# Side-chain swaps in a minibinder against a DUF302 protein

The target is a DUF302 domain-containing protein from an unclassified Caballeronia.

Target sequence: MTAHFVLKDFEGKRVELETEHSLETVLDRLRDACGKSSAGEIATLAQSARDSHAFEEKVKERCVGRSGFMIFGEFDHGAWLAIYGIRRPTVRVILGNPLIAITMMKLDVTAGLFAPVELLLSQRSLGSGTTAVYVRPSSLICTTENSDLRAAAVALDAKLAKLVLELCS

Starting binder sequence: MSDELVEDLFEDAEEYLEFMKELGADEELLEELEEAKKEFEENGKVTEEMKELFDKILTFFEKALDKVEEKQKEQ

Structure prediction before any mutation:
Amino acid sequence: MTAHFVLKDFEGKRVELETEHSLETVLDRLRDACGKSSAGEIATLAQSARDSHAFEEKVKERCVGRSGFMIFGEFDHGAWLAIYGIRRPTVRVILGNPLIAITMMKLDVTAGLFAPVELLLSQRSLGSGTTAVYVRPSSLICTTENSDLRAAAVALDAKLAKLVLELCS
Amino acid sequence: MSDELVEDLFEDAEEYLEFMKELGADEELLEELEEAKKEFEENGKVTEEMKELFDKILTFFEKALDKVEEKQKEQ
């Protein structure tokens, strides 16, 4: 058997939201609204749990913030862009929740390509305000007809939109 | 929509109510969710009416989120 590419097209829905709040303020709000974790911590909790119920209890207790999300990582692009003369603070944040991801991945494990989700926060080109950028999760995940998968992914769309609107309000 | 997904959605019902109000959801839809939440808490059973309700709610979110994006672009 020889490996070959299979191409599947889809249309992402890119969401951009602008706010007068500074990047520092938006990022502080995000950190306050979310828990914190790592792929390693999630793996350890999964390995030590007796069953899914025990795993879910530990994740809720230790990892999930009031938004329903946890932050897995922050990538400070602005820090290295400055070497190229680009003075635009820019942070890419990876956030999610395996308890949300499972509602999609039990129907299609390849949804895991887009869970956790990504949020980019960048200083606006004019002034001190912030642009928040992400791609609507359902537009990435729902590549075939599956109404239950779409329902779960749209629920994630709503949770993420609610968080981003709160950050920017 | 599966019974399990509806059960998962009910766990977040208070957050959906809050966000639906923020997005301007019609009072009838809000009341339907409040009534369905009480029924689910009392009976623990997912009905076909509850599945239809969450289909309406998710459709509402899809449409409402598109409107918010368009308003931001106009500013």
């Amino acid at each position: 058997m020889t490996a070959h590419f299979v191409l599947k097209d889809f249309e992402g829905k890119r969401v951009e939201l602008e706010t007068e709040h500074s990047l520092e303020t938006v990022l502080d709000r995000l950190r306050d609204a979310c828990g914190k974790s790592s792929a390693g911590e999630i793996a350890t909790l999964a390995q030590s749990a007796r069953d899914s119920h025990a795993f879910e209890e530990k994740v809720k207790e230790r990892c999930v913030g009031r938004s329903g999300f946890m932050i897995f990582g922050e990538f400070d692009h602005g820090a290295w862009l400055a070497i190229y003369g680009i003075r635009r603070p820019t942070v890419r944040v990876i956030l999610g929740n395996p308890l949300i991801a499972i509602t999609m991945m039990k129907l299609d494990v390849t949804a895991g390509l887009f869970a956790p989700v990504e949020l980019l926060l960048s200083q606006r080109s004019l002034g001190s305000g912030t642009t928040a950028v992400y791609v609507r999760p359902s537009s990435l995940i729902c590549t075939t007809e599956n109404s239950d998968l779409r329902a779960a992914a749209v629920a994630l769309d709503a949770k993420l939109a609610k968080l981003v609107l709160e950050l920017c309000s | 929509m599966s019974d399990e997904l509806v059960e998962d959605l009910f766990e977040d019902a208070e957050e959906y109510l809050e966000f639906m109000k923020e997005l301007g959801a019609d009072e009838e839809l809000l009341e339907e969710l409040e009534e369905a939440k009480k029924e689910f808490e009392e009976n623990g059973k997912v009905t076909e009416e509850m599945k239809e309700l969450f289909d309406k709610i998710l459709t509402f979110f899809e449409k409402a989120l598109d409107k918010v994006e368009e308003k931001q672009k106009e500013q």

All structures and binding effects described here are computed, and none has been measured.

1. The first variant makes the swaps Asp8→Glu/Leu58→Tyr in the starting binder, and the modelled interface deteriorates sharply. Originally, Asp8 in helix 1 grazes target Thr103 and Lys106, while Leu58 in helix 3 rests on target Ala151, Val154 and Ala155. The variant finds no reliable docking position. Tyrosine may be too bulky for that patch, although the swaps are not tested separately.

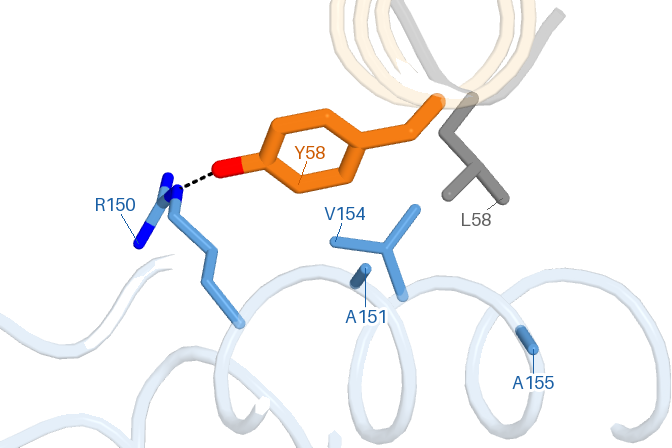
Leu58→Tyr beside target Arg150, Ala151, Val154 and Ala155, with the old side chain gray, the new one orange and target residues blue. Dashes in these pictures mark polar contacts in a single prediction; the text follows the consensus of the predictions, so the two can differ.

2. Glu18→Leu/Leu65→Met is disfavored by the calculation. Leucine cannot keep the salt bridge from binder position 18 to target Lys162. In helix 3, Met65 still meets target Ala161 but loses leucine's contact with Asp157. Either loss could matter, and the starting design remains the template.

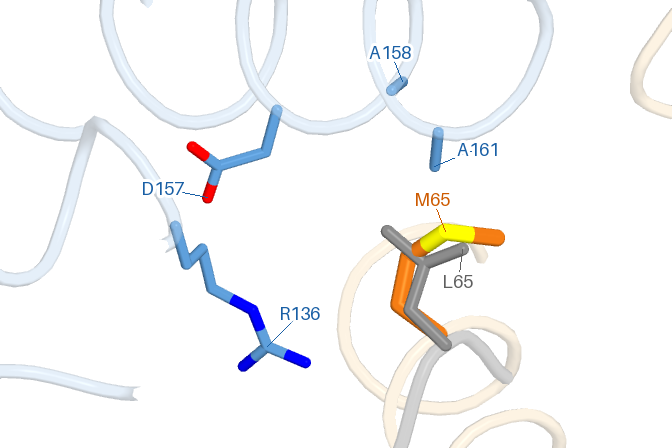
Leu65→Met near target Arg136, Asp157, Ala158 and Ala161.

3. With Leu58→Val/Lys67→His, the modelled interface improves greatly. The shorter valine keeps target Ala151 and Val154 while letting go of Ala155, and neither residue at 67 touches the target steadily. In helix 1, binder Glu4, Asp8 and Asp12 gain packing against target Lys106, Thr103 and Lys159, respectively. A smaller side chain at 58 may let the whole binder settle closer, though His67 could also contribute. This variant becomes the template.

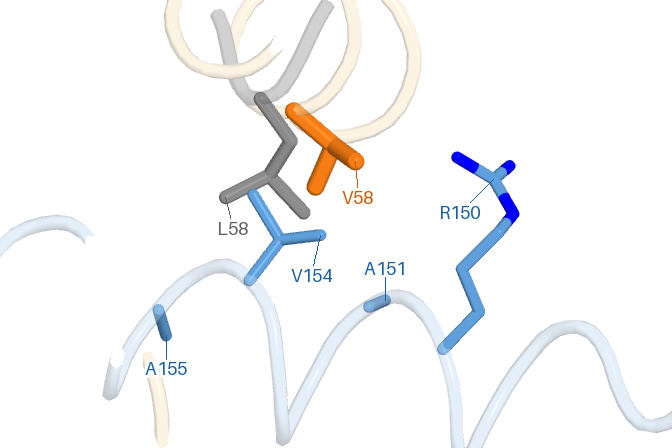
Leu58→Val with target Arg150, Ala151, Val154 and Ala155.

4. The calculation disfavors Leu9→Ile/Glu15→Asp, both in helix 1. Ile9 loses leucine's faint contact with target Ala155. Aspartate, a carbon shorter than glutamate, gives up the salt bridge to target Lys159 and only brushes Arg66 and Lys162. Contacts also shift elsewhere, with binder Ser2 losing its hydrogen bonds to target Asp148 as Met1 gains one. The template is unchanged.

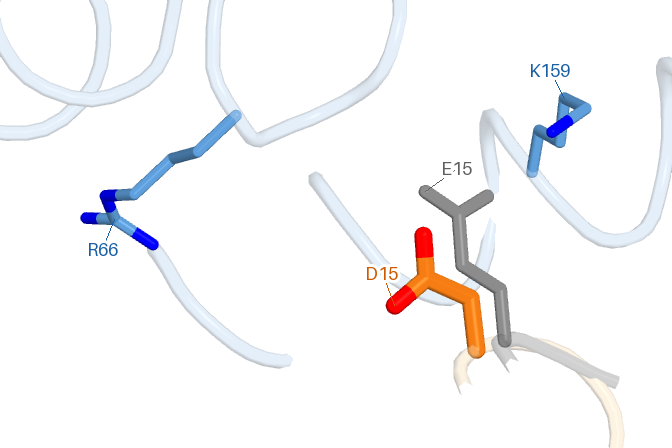
Glu15→Asp near target Arg66 and Lys159.

5. After Asp12→Glu/Gln72→Arg, the modelled interface deteriorates. Glu12 preserves the salt bridge to target Lys159 but no longer packs against it, while Arg72 lies on target Leu17 as glutamine did. Binder Glu4 also loses packing on target Lys106. These modest changes do not clearly explain the result, and neither swap is kept.

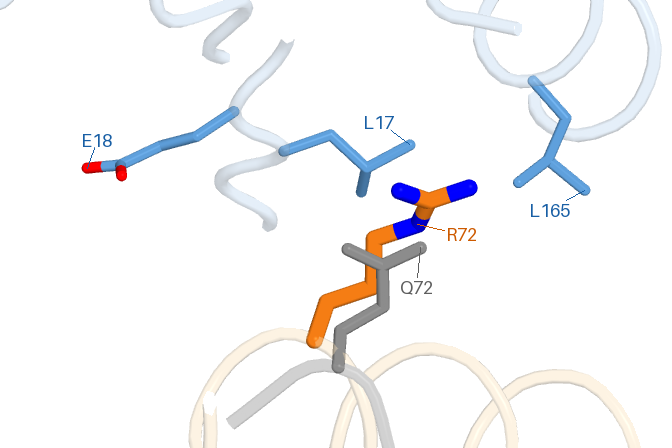
Gln72→Arg beside target Leu17, Glu18 and Leu165.

6. Phe61→Ile/Glu62→Lys is strongly disfavored, with no dependable bound arrangement. In the template's helix 3, Phe61 covers target Ala158, and Glu62 pairs with target Arg150 while leaning on Val154. Lysine would put a positive charge beside that arginine, and isoleucine would remove the broad ring. Either could be responsible, and both are discarded.

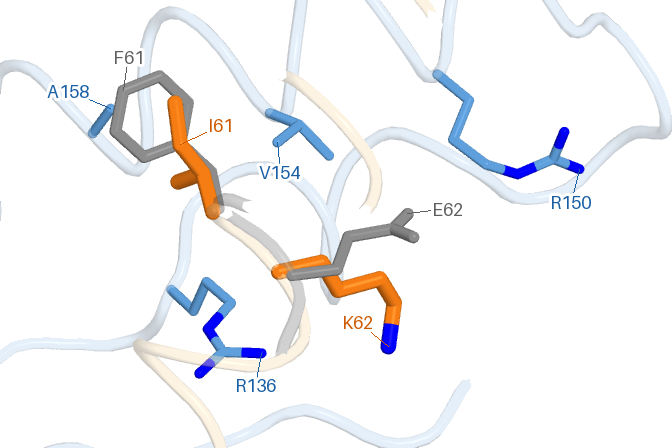
Phe61→Ile/Glu62→Lys with target Arg136, Arg150, Val154 and Ala158.

7. The single swap Phe19→Leu makes the modelled interface deteriorate severely. From helix 1, the phenyl ring spans target Ala158, Ala161, Lys162 and Leu165, whereas leucine reaches only Ala158 and Lys162. Binder Leu65 also loses target Ala161, and gains elsewhere, including a salt bridge from binder Glu18 to target Lys162, do not compensate. Hydrophobicity alone seems insufficient here, so the template keeps Phe19.

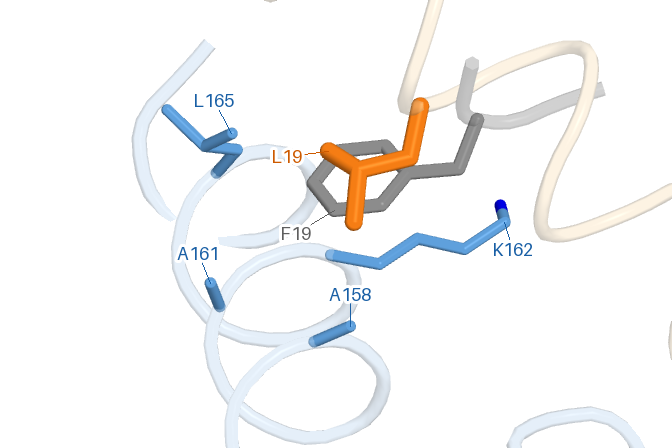
Phe19→Leu against target Ala158, Ala161, Lys162 and Leu165.

8. The calculation weighs heavily against Phe19→Tyr/Val58→Ala and cannot place the binder with confidence. Tyrosine would bring a polar hydroxyl to the largely nonpolar patch around target Ala161 and Leu165. Alanine would offer less surface than valine to target Ala151 and Val154. Their separate effects are unknown, and the template stands.

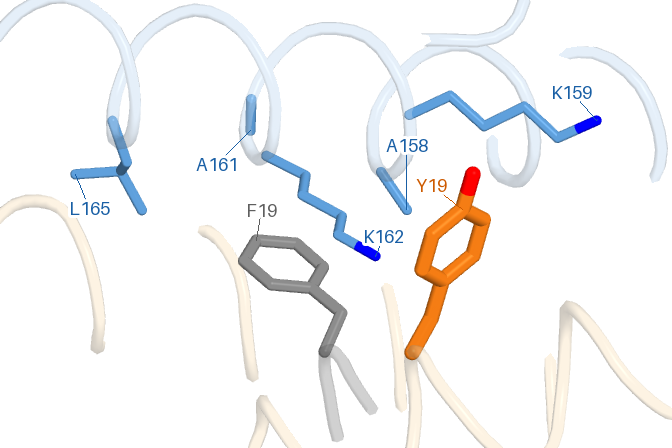
Phe19→Tyr near target Ala158, Lys159, Ala161, Lys162 and Leu165.

9. Leu9→Phe/Glu15→Asp leaves the modelled interface about level with the template. Phe9 makes no lasting target contact, and Asp15 again lacks the bridge to target Lys159. However, binder Tyr16 now hydrogen-bonds to the backbone of target Ala155 and packs on Ala158, perhaps offsetting the loss. Comparison with variant 4 suggests that position 9 can act indirectly and that the Glu15 bridge is not indispensable. The pair is not adopted.

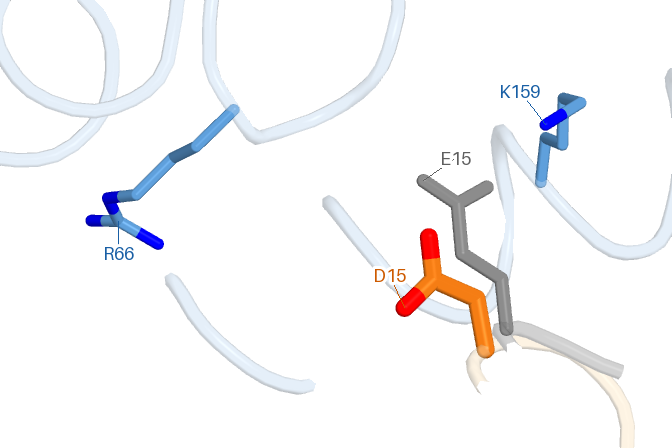
Glu15→Asp, in the Phe9 variant, with target Arg66 and Lys159.

10. Phe61→Tyr is strongly disfavored and is set aside. The ring still sits on target Ala158, and binder Glu18 even gains a salt bridge to target Lys162, so the contacts do not explain the drop. One possibility is that the added hydroxyl is crowded or lacks a hydrogen-bond partner.

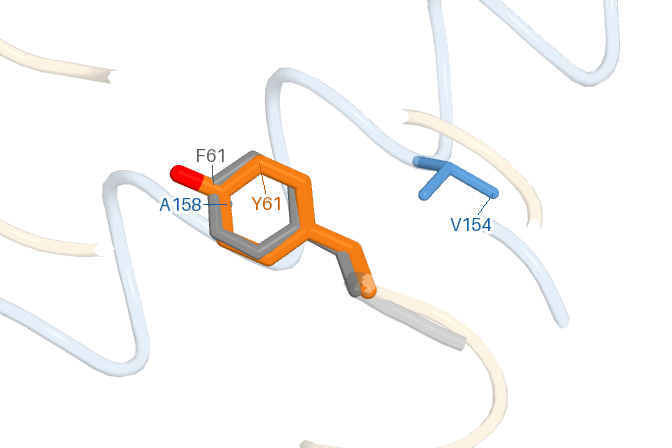
Phe61→Tyr beside target Val154 and Ala158.

11. The modelled interface improves with Met1→Leu. At the binder's N-terminus, methionine only skims target Asp148 and Ala151, whereas leucine packs against Ser147. The branched, less flexible side chain may seat more readily at this edge. Leu1 joins Val58 and His67 in the template.

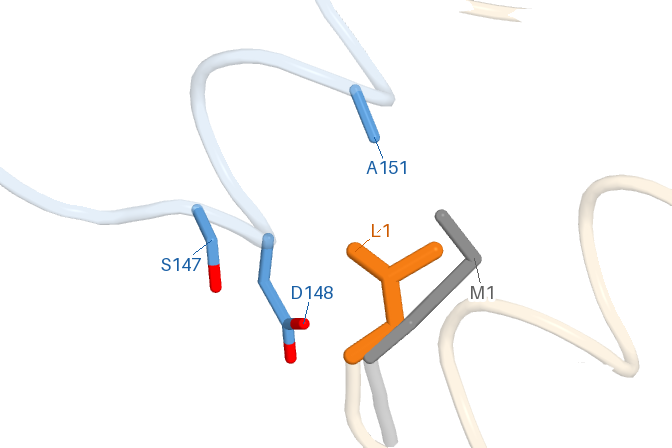
Met1→Leu near target Ser147, Asp148 and Ala151.

12. Leu5→Thr/Tyr16→Phe, both in helix 1, is favored by the calculation. Thr5 gives up leucine's packing on target Ala151 and Ala152 but stays against Asp148 and adds a hydrogen bond to it, a natural pairing of hydroxyl and carboxylate. Phe16 packs on target Ala155, which tyrosine only grazed, and binder Leu1 gains contact with target Asp148. Either swap may contribute, and both enter the template.

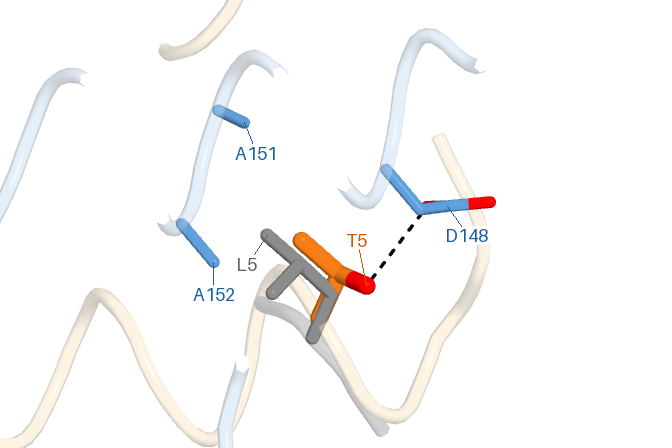
Leu5→Thr with target Asp148, Ala151 and Ala152.

13. Gln72→Tyr makes little difference to the calculation. Near the end of helix 3, glutamine now has only glancing contact with target Leu17 and Glu18, while tyrosine packs on Leu17 and Leu165. Extra contact at this margin apparently adds little, so Gln72 stays.

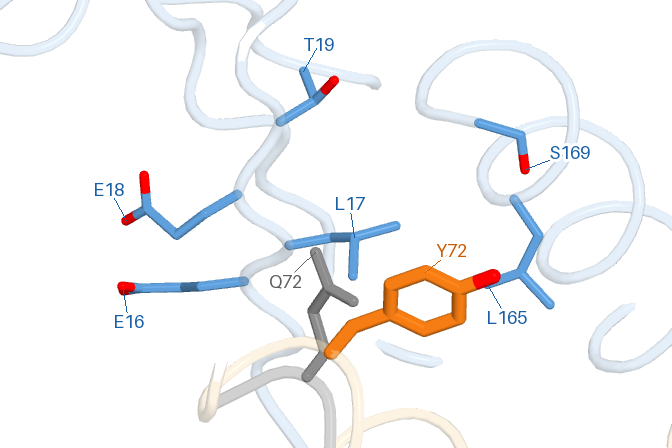
Gln72→Tyr among target Glu16, Leu17, Glu18, Thr19, Leu165 and Ser169.

14. With Phe61→Pro/Asp66→Ser, the modelled interface deteriorates drastically, and no credible docking position emerges. Proline removes the ring over target Ala158 and is likely to distort helix 3. Serine lacks the charge that lets binder Asp66 bridge target Lys13 and Arg136. Both are plausible causes, and neither swap is carried forward.

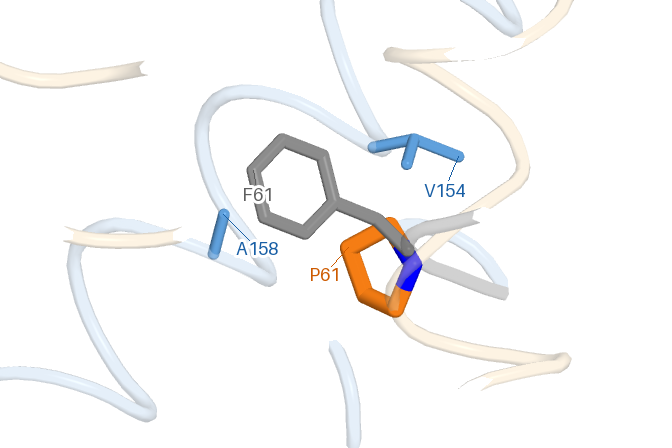
Phe61→Pro, with the variant laid onto the earlier design's pose, beside target Val154 and Ala158.

15. The calculation strongly disfavors Val58→Phe. In the current template, valine nestles against target Arg150, Ala151 and Val154, whereas phenylalanine keeps Ala151 and Val154 but loses Arg150. This lone swap supports the inference from variants 1 and 3 that space here is limited. Val58 is retained.

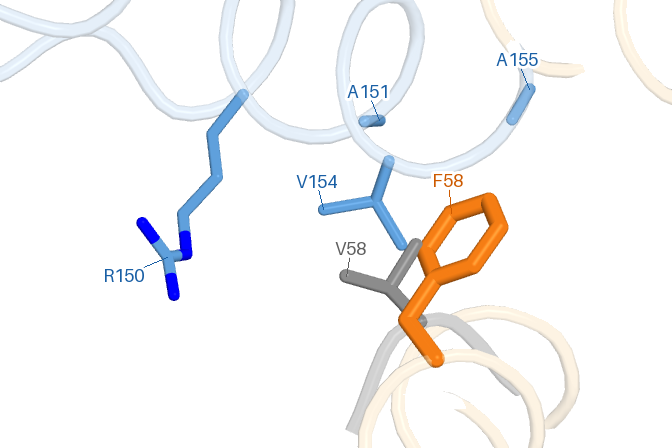
Val58→Phe against target Arg150, Ala151, Val154 and Ala155.

16. Under Asp12→Trp/Gln72→Val, the modelled interface is essentially no better or worse. Trp12 trades the salt bridge to target Lys159 for packing across Ile100, Thr103, Ala155 and Lys159, while Val72 has no persistent target contact. The new nonpolar surface may roughly balance the lost charge pair. The template stays as it is.

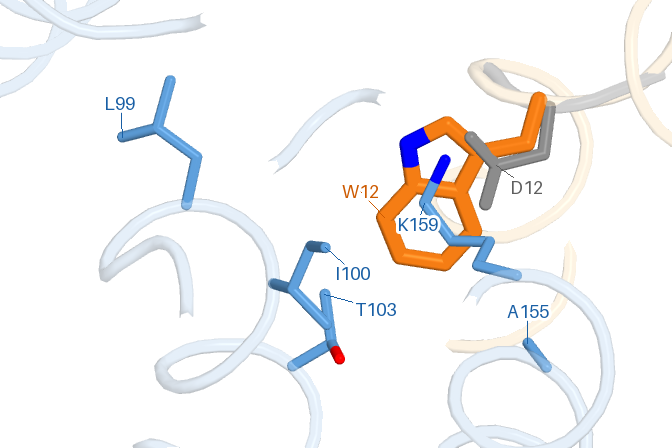
Asp12→Trp with target Leu99, Ile100, Thr103, Ala155 and Lys159.

The best design overall is variant 12, carrying Met1→Leu/Leu5→Thr/Tyr16→Phe/Leu58→Val/Lys67→His. Its interface is predicted with confidence and is strongly favored over the starting one.

Final binder sequence: LSDETVEDLFEDAEEFLEFMKELGADEELLEELEEAKKEFEENGKVTEEMKELFDKIVTFFEKALDHVEEKQKEQ

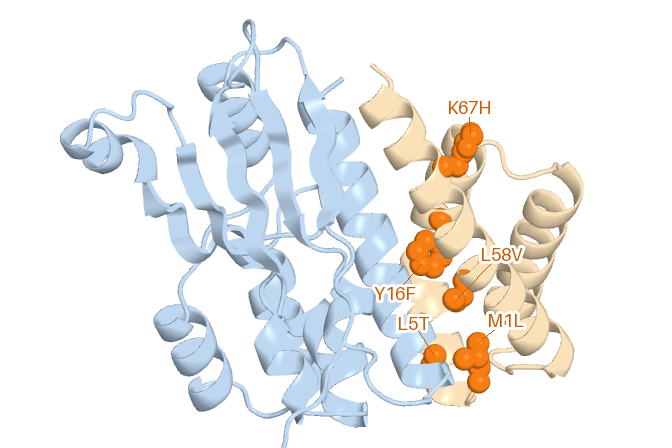
The final complex, with the target pale blue, the binder pale orange and side chains that differ from the start as orange spheres.

For this target, the predictions favor closely fitted nonpolar side chains along its alanine-rich helix. Binder Phe19 covers target Ala158, Ala161, Lys162 and Leu165, with binder Phe61 also on Ala158, and every variant replacing either ring is strongly disfavored. Binder position 58 appears to suit a compact valine against target Ala151 and Val154, while binder Phe16 and Leu65 extend the packing to target Ala155 and Ala161. At the N-terminus, the calculation favors Leu1 by target Ser147, and the best design has the small hydroxyl residues Ser2 and Thr5 facing target Asp148.

Around this core, the favored design sets acids against the target's basic residues: Glu4 and Asp8 with target Lys106, Asp12 and Glu15 with target Lys159, Glu62 with target Arg150, and Asp66 with target Lys13 and Arg136. Binder positions 12, 15 and 72 show some tolerance for change. The predictions argue against an aromatic ring at 58, leucine at 19 and tyrosine at 61. On the weaker evidence of paired swaps, they also discourage tyrosine at 19, alanine at 58, isoleucine or proline at 61, and losing the negative charge at 62 or 66.